The target is a bacterial nucleotidyltransferase domain-containing protein.

Target sequence: MAEELTPTPASARHLTEVRRIVLAGLRGYRARLYLFGSWAKGTASRNSDIDVAVWPEEPIPRHVLSAIREALDESRVLYPVDLVDLSEAPARLRERVMREGRPWND

Starting nanobody, numbered sequentially along its chain: QVQLQESGGGLVQAGGSLRLSCAASGNTSSIDYVGWYRQAPGKEREFVAGIIAGLIYYADSVKGRFTISRDNAKNTVYLQMNSLKPEDTAVYYCAANSVPLDADYWGQGTQVTVSS

Predicted complex (target, then binder):
Amino acid sequence: MAEELTPTPASARHLTEVRRIVLAGLRGYRARLYLFGSWAKGTASRNSDIDVAVWPEEPIPRHVLSAIREALDESRVLYPVDLVDLSEAPARLRERVMREGRPWND
Amino acid sequence: QVQLQESGGGLVQAGGSLRLSCAASGNTSSIDYVGWYRQAPGKEREFVAGIIAGLIYYADSVKGRFTISRDNAKNTVYLQMNSLKPEDTAVYYCAANSVPLDADYWGQGTQVTVSS
């Protein structure tokens, strides 16, 4: 409990930047984007990864996702970002995203 | 630069309602985060509700009672507070950030007092 992040403009700013980078990298492709895990539930702690899922609605070249991951790694975002391609994910992970995930490209 | 001004606070009986407004002026097109915080005397400032990266979040203590909304035409964010309790008594602040990771903006606060 003491380790959970209270949303602040500072911590919220990093979530906003992640969304911007991912959406920019997916421009031109039809895909659904979801935030899931502790950041979607509002229970993130100091070292929680930001969990982002992509559901392609058309084939997306592998280099597009790699470029997004590289952009996130090179950004000023302080939290690790886990970008998951649901078209290649285990069924258990897809089920978790469907249960917990929040649509993030509306 | 962005300026934020809260309004709508006041004295209300328990069980009542208030609607707070946070009016933004200046370069408002760059704002992506908007949130409400509150601080009771002798306590730390705590998150109440926010629109973070396009998603709405509420503190557990206000879920089902408070509703955050935005009117982009007026550059105003609202906090509708229903079923108010004495523990909701606090100074309420709105806060915003600009995109990209640039700066945080805070209003001066508006007092909400809930009497039993």
């Amino acid at each position: 409990m003491a380790e959970e992040l209270t949303p602040t403009p500072a911590s919220a700013r990093h979530l906003t930047e992640v969304r911007r980078i991912v959406l920019a990298g997916l421009r031109g492709y039809r895909a659904r984007l979801y935030l899931f895990g502790s950041w979607a539930k509002g229970t993130a702690s100091r070292n929680s990864d930001i969990d982002v899922a992509v559901w392609p609605e058309e084939p997306i070249p592998r280099h597009v996702l790699s470029a997004i991951r590289e952009a996130l790694d090179e950004s000023r975002v302080l939290y690790p970002v886990d970008l998951v391609d649901l078209s290649e994910a285990p069924a258990r992970l897809r089920e978790r995203v469907m249960r917990e995930g929040r649509p993030w490209n509306d | 630069q962005v300026q934020l001004q809260e309004s709508g606070g006041g004295l209300v009986q328990a069980g009542g309602s208030l609607r707070l407004s946070c009016a933004a002026s200046g370069n408002t097109s760059s704002i992506d985060y908007v949130g409400w915080y509150r601080q009771a005397p002798g306590k730390e400032r705590e998150f109440v509700a926010g629109i973070i990266a396009g998603l709405i979040y509420y503190a557990d203590s206000v879920k089902g009672r408070f509703t955050i909304s935005r009117d982009n035409a007026k550059n105003t964010v609202y906090l509708q507070m229903n079923s108010l309790k004495p523990e909701d008594t606090a100074v309420y602040y709105c806060a915003a950030n600009s995109v990209p990771l640039d700066a945080d903006y805070w209003g001066q606060g508006t007092q909400v007092t809930v009497s039993s």

All structures and binding effects here are predicted by evaluating modelled interfaces, not measured.

## Variant 1: position 52

What happens when the binder's CDR2 changes from I to F at position 52?

Result: The swap is predicted to be strongly deleterious. I52 rests against target P7, A12 and L15, while F52 yields no reliable bound model. The ring may not fit among its present neighbours, and the starting design remains the current lead.

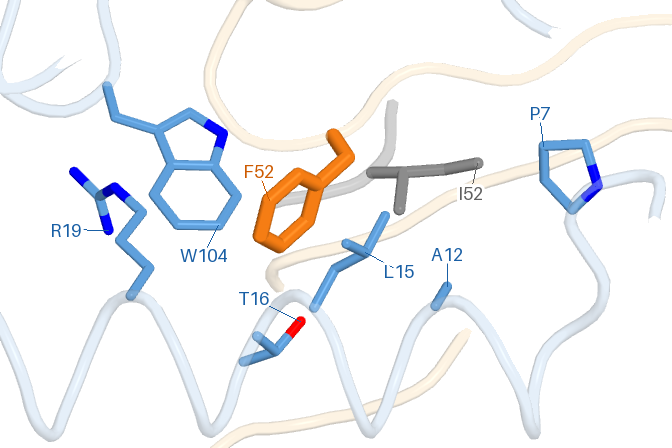
I to F at position 52 near target P7, A12 and L15, with the old side chain gray, the new one orange and target residues blue. In every panel, a dashed line is a polar contact in that particular model; the text counts only contacts that most of the models share.

## Variant 2: position 33

How does Y to N at position 33, in CDR1, fare?

Result: This variant is predicted to be beneficial and becomes the current lead. Y33 lay against target P9 and A12; N33 keeps A12 and hydrogen-bonds to target T16. A small polar group seems to suit this helix face, although contacts also shift elsewhere: binder V99 reaches target R13, and binder I52 leaves target L15.

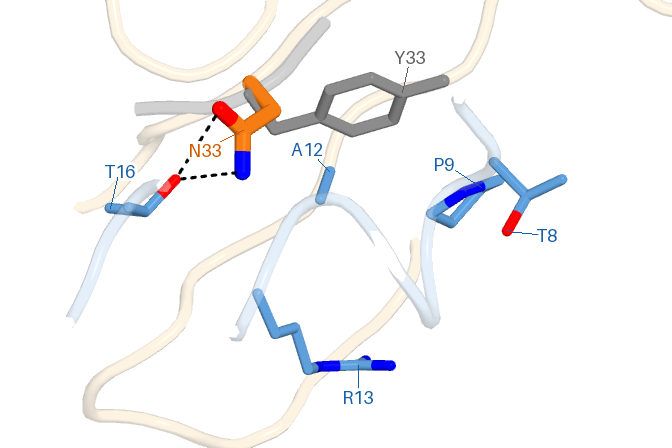
Y to N at position 33, beside target P9, A12 and T16.

## Variant 3: position 57

What does Y to L at position 57, in CDR2, do?

Result: The prediction is deleterious. Y57 touches target P7 and G42 and hydrogen-bonds to the backbone of target W39. L57 meets only target A40, probably because it lacks the ring's reach and hydroxyl.

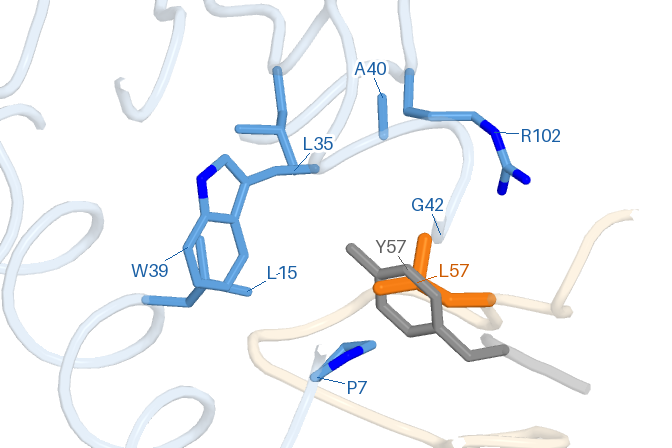
Y to L at position 57, with target P7, W39, A40 and G42.

## Variant 4: position 57

What about Y to P at position 57?

Result: A strongly deleterious effect is predicted, with no dependable binding pose. Proline cannot reproduce the bond to target W39, and its constrained backbone may distort this part of the binder.

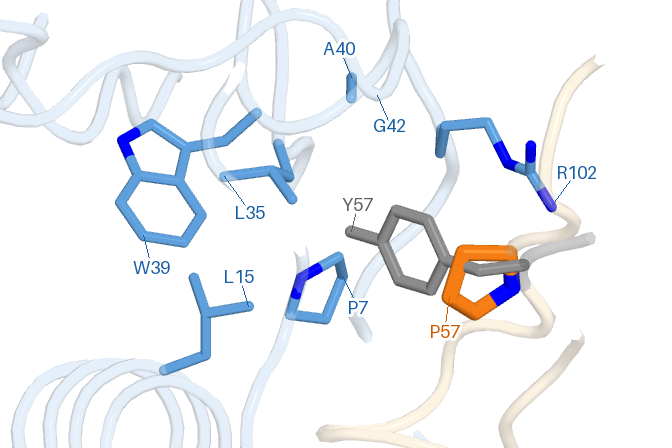
Y to P at position 57, near target P7, W39 and G42.

## Variant 5: position 96

How does A to T at position 96, at the base of CDR3, compare with the current lead?

Result: It is predicted to be neutral and is not kept. Neither side chain touches the target consistently, and small contact shifts elsewhere bring no net gain.

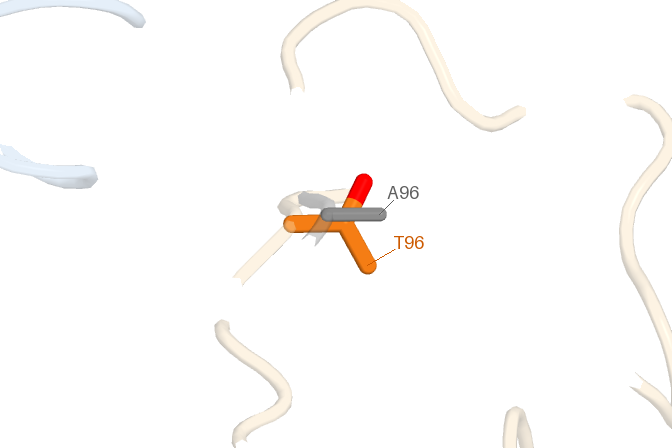
A to T at position 96, with no target residue close enough to draw.

## Variant 6: position 97

What follows from N to D at position 97, in CDR3?

Result: The swap is predicted to be neutral, so N97 stays. Its hydrogen bond to the backbone of target P9 gives way to D97 packing against target P9 and R13. Aspartate cannot donate that bond, but the new contacts may compensate.

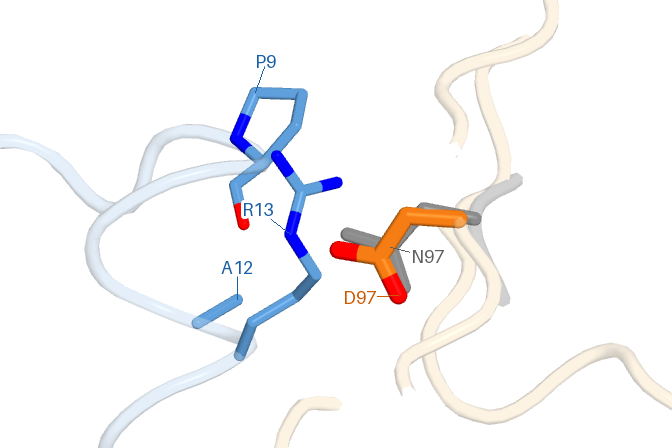
N to D at position 97, beside target P9, A12 and R13.

## Variant 7: position 57

How does Y to R at position 57 perform?

Result: Arginine is predicted to be strongly deleterious, and no convincing complex emerges. Its flexible, charged chain is presumably a poor substitute for the flat ring lying against target P7 and G42.

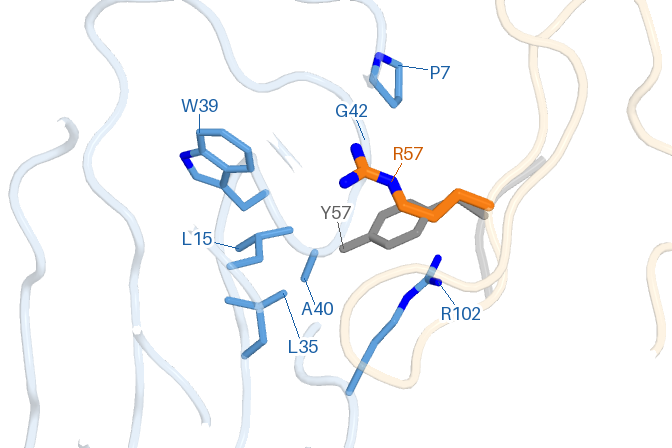
Y to R at position 57, near target P7, W39, G42 and R102.

## Variant 8: position 103

What is the effect of A to Q at position 103, in CDR3?

Result: The predicted effect is neutral, and A103 stays. Both residues only graze target R13, so the longer amide apparently finds nothing useful to hold.

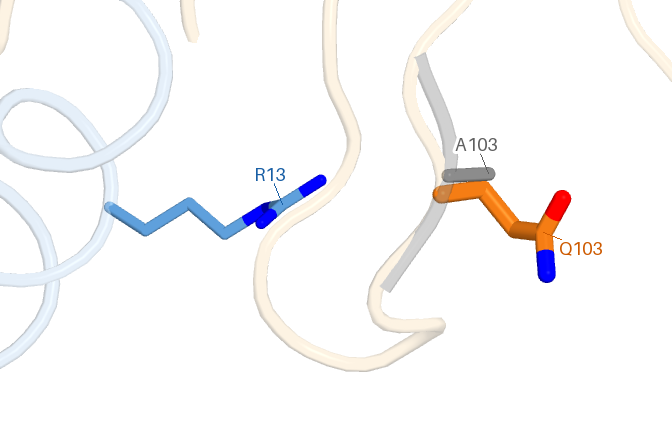
A to Q at position 103, near target R13.

## Variant 9: position 55

What does L to I at position 55, in CDR2, do?

Result: This change is predicted to be strongly deleterious. Both isomers contact target L35, R102 and W104, so the contacts do not explain the drop. Branching closer to the backbone may spoil the fit.

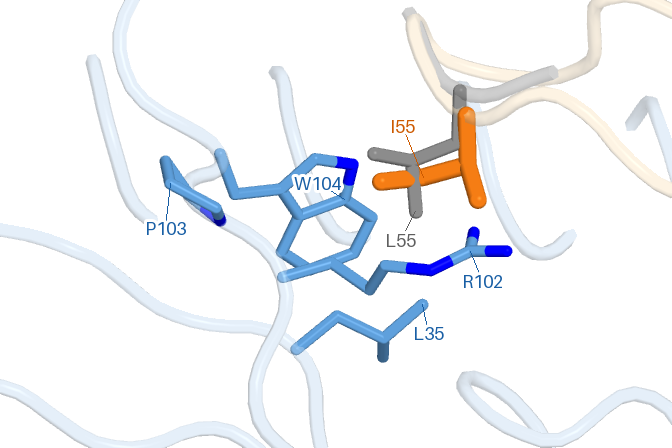
L to I at position 55, among target L35, R102 and W104.

## Variant 10: position 52

With binder N33 in place, how does I to F at position 52 fare?

Result: Here the swap is predicted to be beneficial, and it joins N33 in the current lead. F52 contacts target P7 and A12, as I52 did, while binder N97 gains packing against target P9. Only position 33 distinguishes this from variant 1, so removing the bulky Y33 may have made room for the ring.

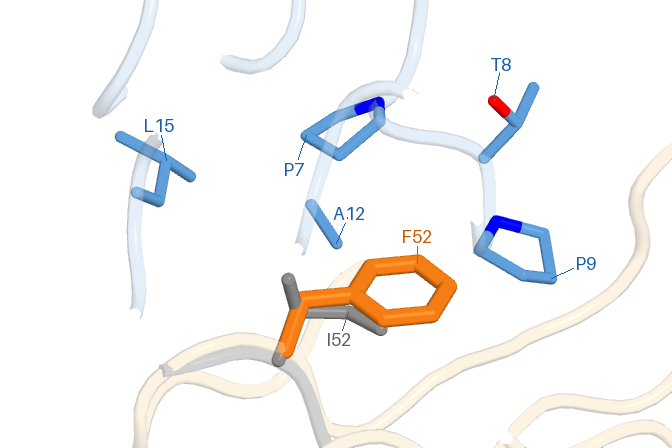
I to F at position 52, beside target P7, P9 and A12.

## Variant 11: position 55

What happens with L to Y at position 55?

Result: The prediction is strongly deleterious, with no trustworthy bound arrangement. Tyrosine is probably too large for the space leucine occupies among target L35, R102 and W104.

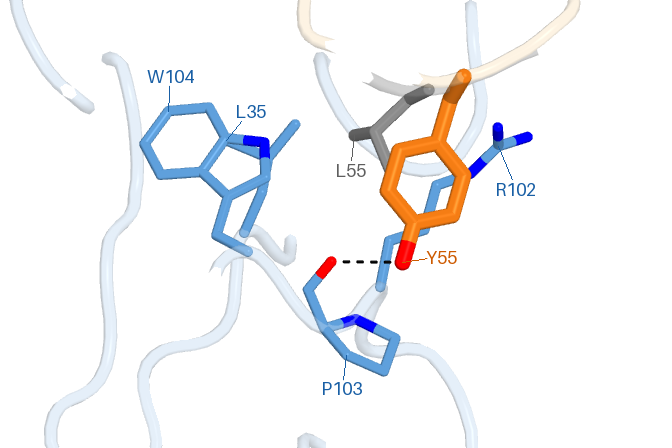
L to Y at position 55, near target L35, R102 and W104.

## Variant 12: position 99

How does V to S at position 99, in CDR3, affect the design?

Result: Serine is predicted to be deleterious. V99 leans on target R13 and T16, whereas S99 just brushes T16. A new hydrogen bond from the backbone of binder D102 to target R13 apparently cannot offset the lost nonpolar packing.

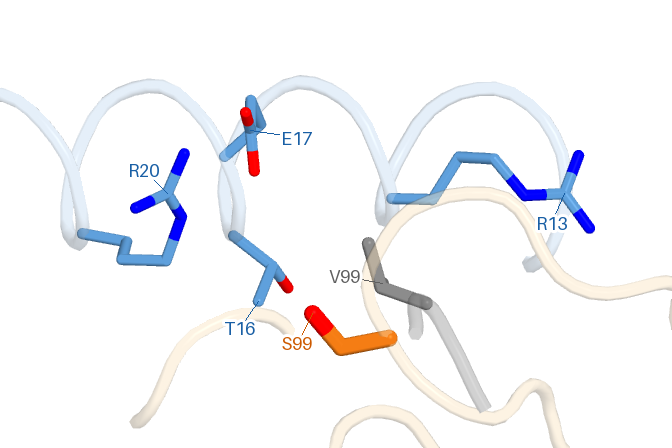
V to S at position 99, beside target R13 and T16.

## Variant 13: position 96

With binder F52 in place, what does A to T at position 96 do?

Result: This time it is predicted to be deleterious. T96 makes glancing contact with target P9 and binder D32 gains a hydrogen bond to target T16, but binder V99 loses target R13 and T16. The added bulk may displace CDR3 in this background.

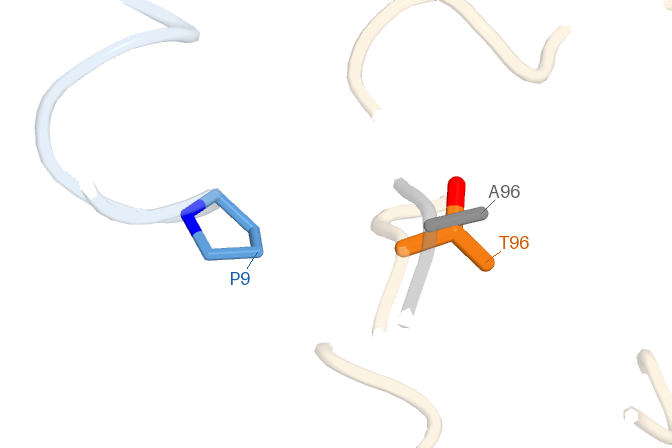
A to T at position 96, near target P9.

## Variant 14: position 55

How does L to I at position 55 fare alongside binder F52?

Result: A deleterious effect is again predicted, though a smaller one. Contacts with target L35, R102 and W104 persist, which suggests that exact shape matters beyond hydrophobicity.

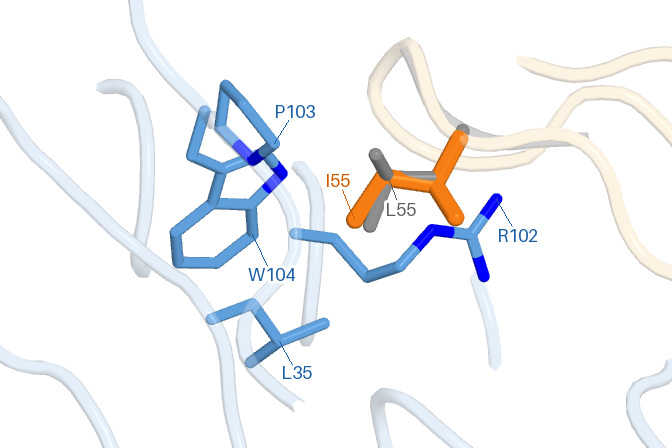
L to I at position 55, with target L35, R102, P103 and W104.

## Variant 15: position 52

What follows from F to W at position 52?

Result: Tryptophan is predicted to be deleterious. It touches target P7 and A12 just as F52 does, and binder D102 even gains a salt bridge to target R76. The contacts leave the loss unexplained, though the larger ring may crowd the site.

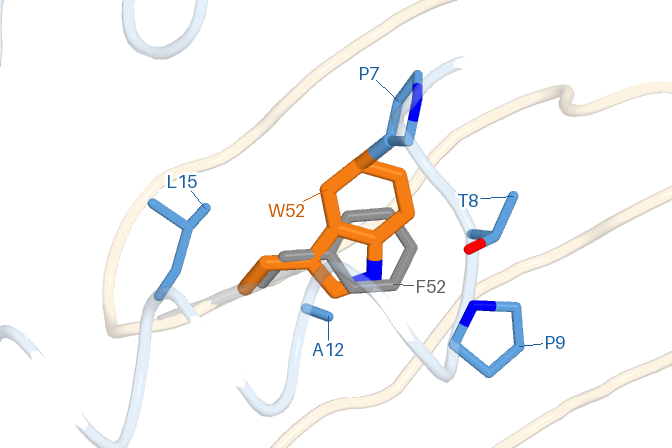
F to W at position 52, near target P7, A12 and L15.

## Variant 16: position 32

What is the effect of D to N at position 32, in CDR1?

Result: The swap is predicted to be deleterious. D32 sits against target T16, while N32 hardly reaches it. Losing the negative charge near target R20 might also matter, although no salt bridge is modelled there.

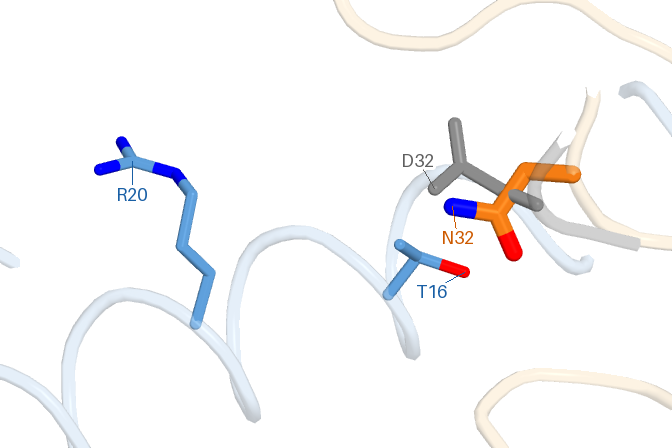
D to N at position 32, with target T16 and R20.

## Variant 17: position 55

How does L to T at position 55 perform?

Result: Threonine is predicted to be strongly deleterious, leaving no credible pose. Shorter, polar and branched near the backbone, it probably cannot fill leucine's place against target L35, R102 and W104.

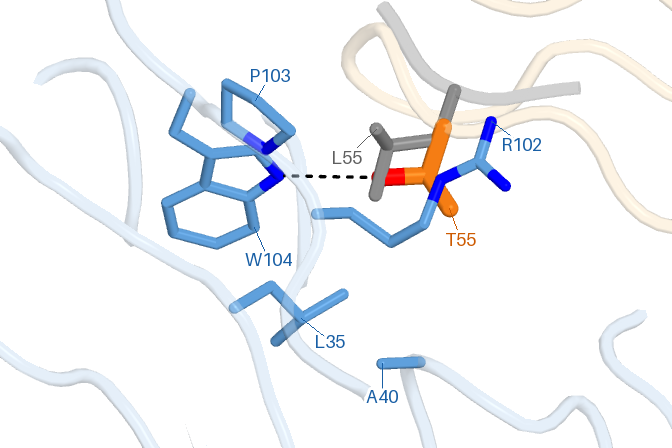
L to T at position 55, near target L35, R102 and W104.

## Variant 18: position 55

What about L to D at position 55?

Result: This variant is predicted to be strongly deleterious, with no reliable complex. Although target R102 is nearby, placing a charge against target L35 and W104 likely costs more than any attraction repays.

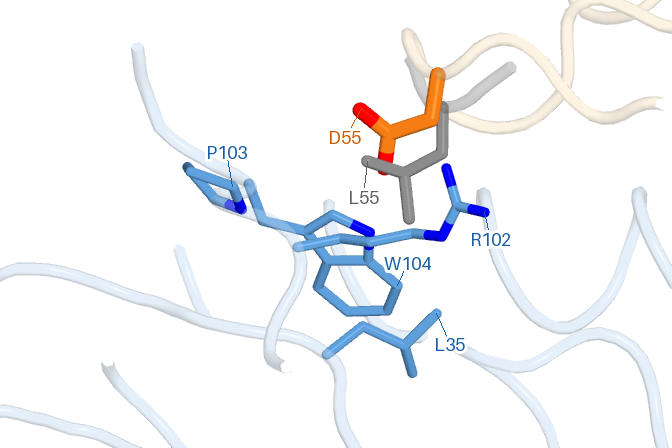
L to D at position 55, beside target L35, R102 and W104.

## What the target wants

The best design is variant 10, which carries Y to N at position 33 and I to F at position 52. It is predicted to bind far better than the start, with moderate confidence in the modelled interface.

Final sequence: QVQLQESGGGLVQAGGSLRLSCAASGNTSSIDNVGWYRQAPGKEREFVAGIFAGLIYYADSVKGRFTISRDNAKNTVYLQMNSLKPEDTAVYYCAANSVPLDADYWGQGTQVTVSS

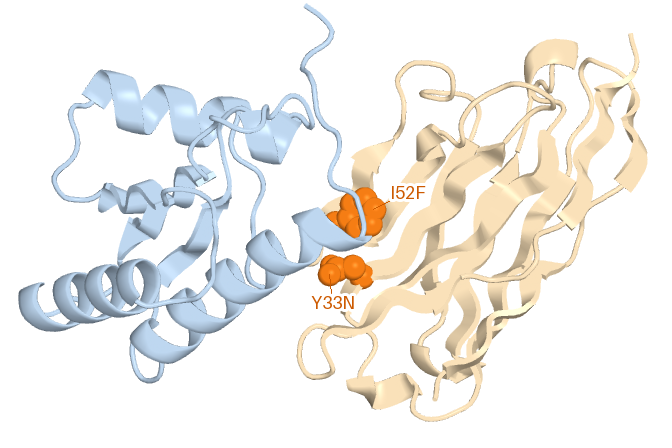
The final complex, with the target pale blue, the binder pale orange and the changed side chains as orange spheres.

The predictions favor a closely fitted CDR2. Binder L55 nestles among target L35, R102 and W104, and every replacement tried fares worse. Binder Y57 supplies a ring against target G42 and a hydrogen bond to the backbone of target W39. Phenylalanine at binder position 52 suits target P7 and A12 when paired with the small, polar N33, which bonds to target T16.

Along the target helix bearing R13 and T16, the predictions favor an acidic D32 and a nonpolar V99 on the binder. Binder D102 and D104 form salt bridges to target R13 in the final model, though neither was varied. Binder positions 97 and 103 tolerate the swaps tried, without gain.

On these predictions, the binder should avoid losing L55 or Y57, pairing F52 with Y33, and enlarging position 52 to tryptophan or position 96 to threonine.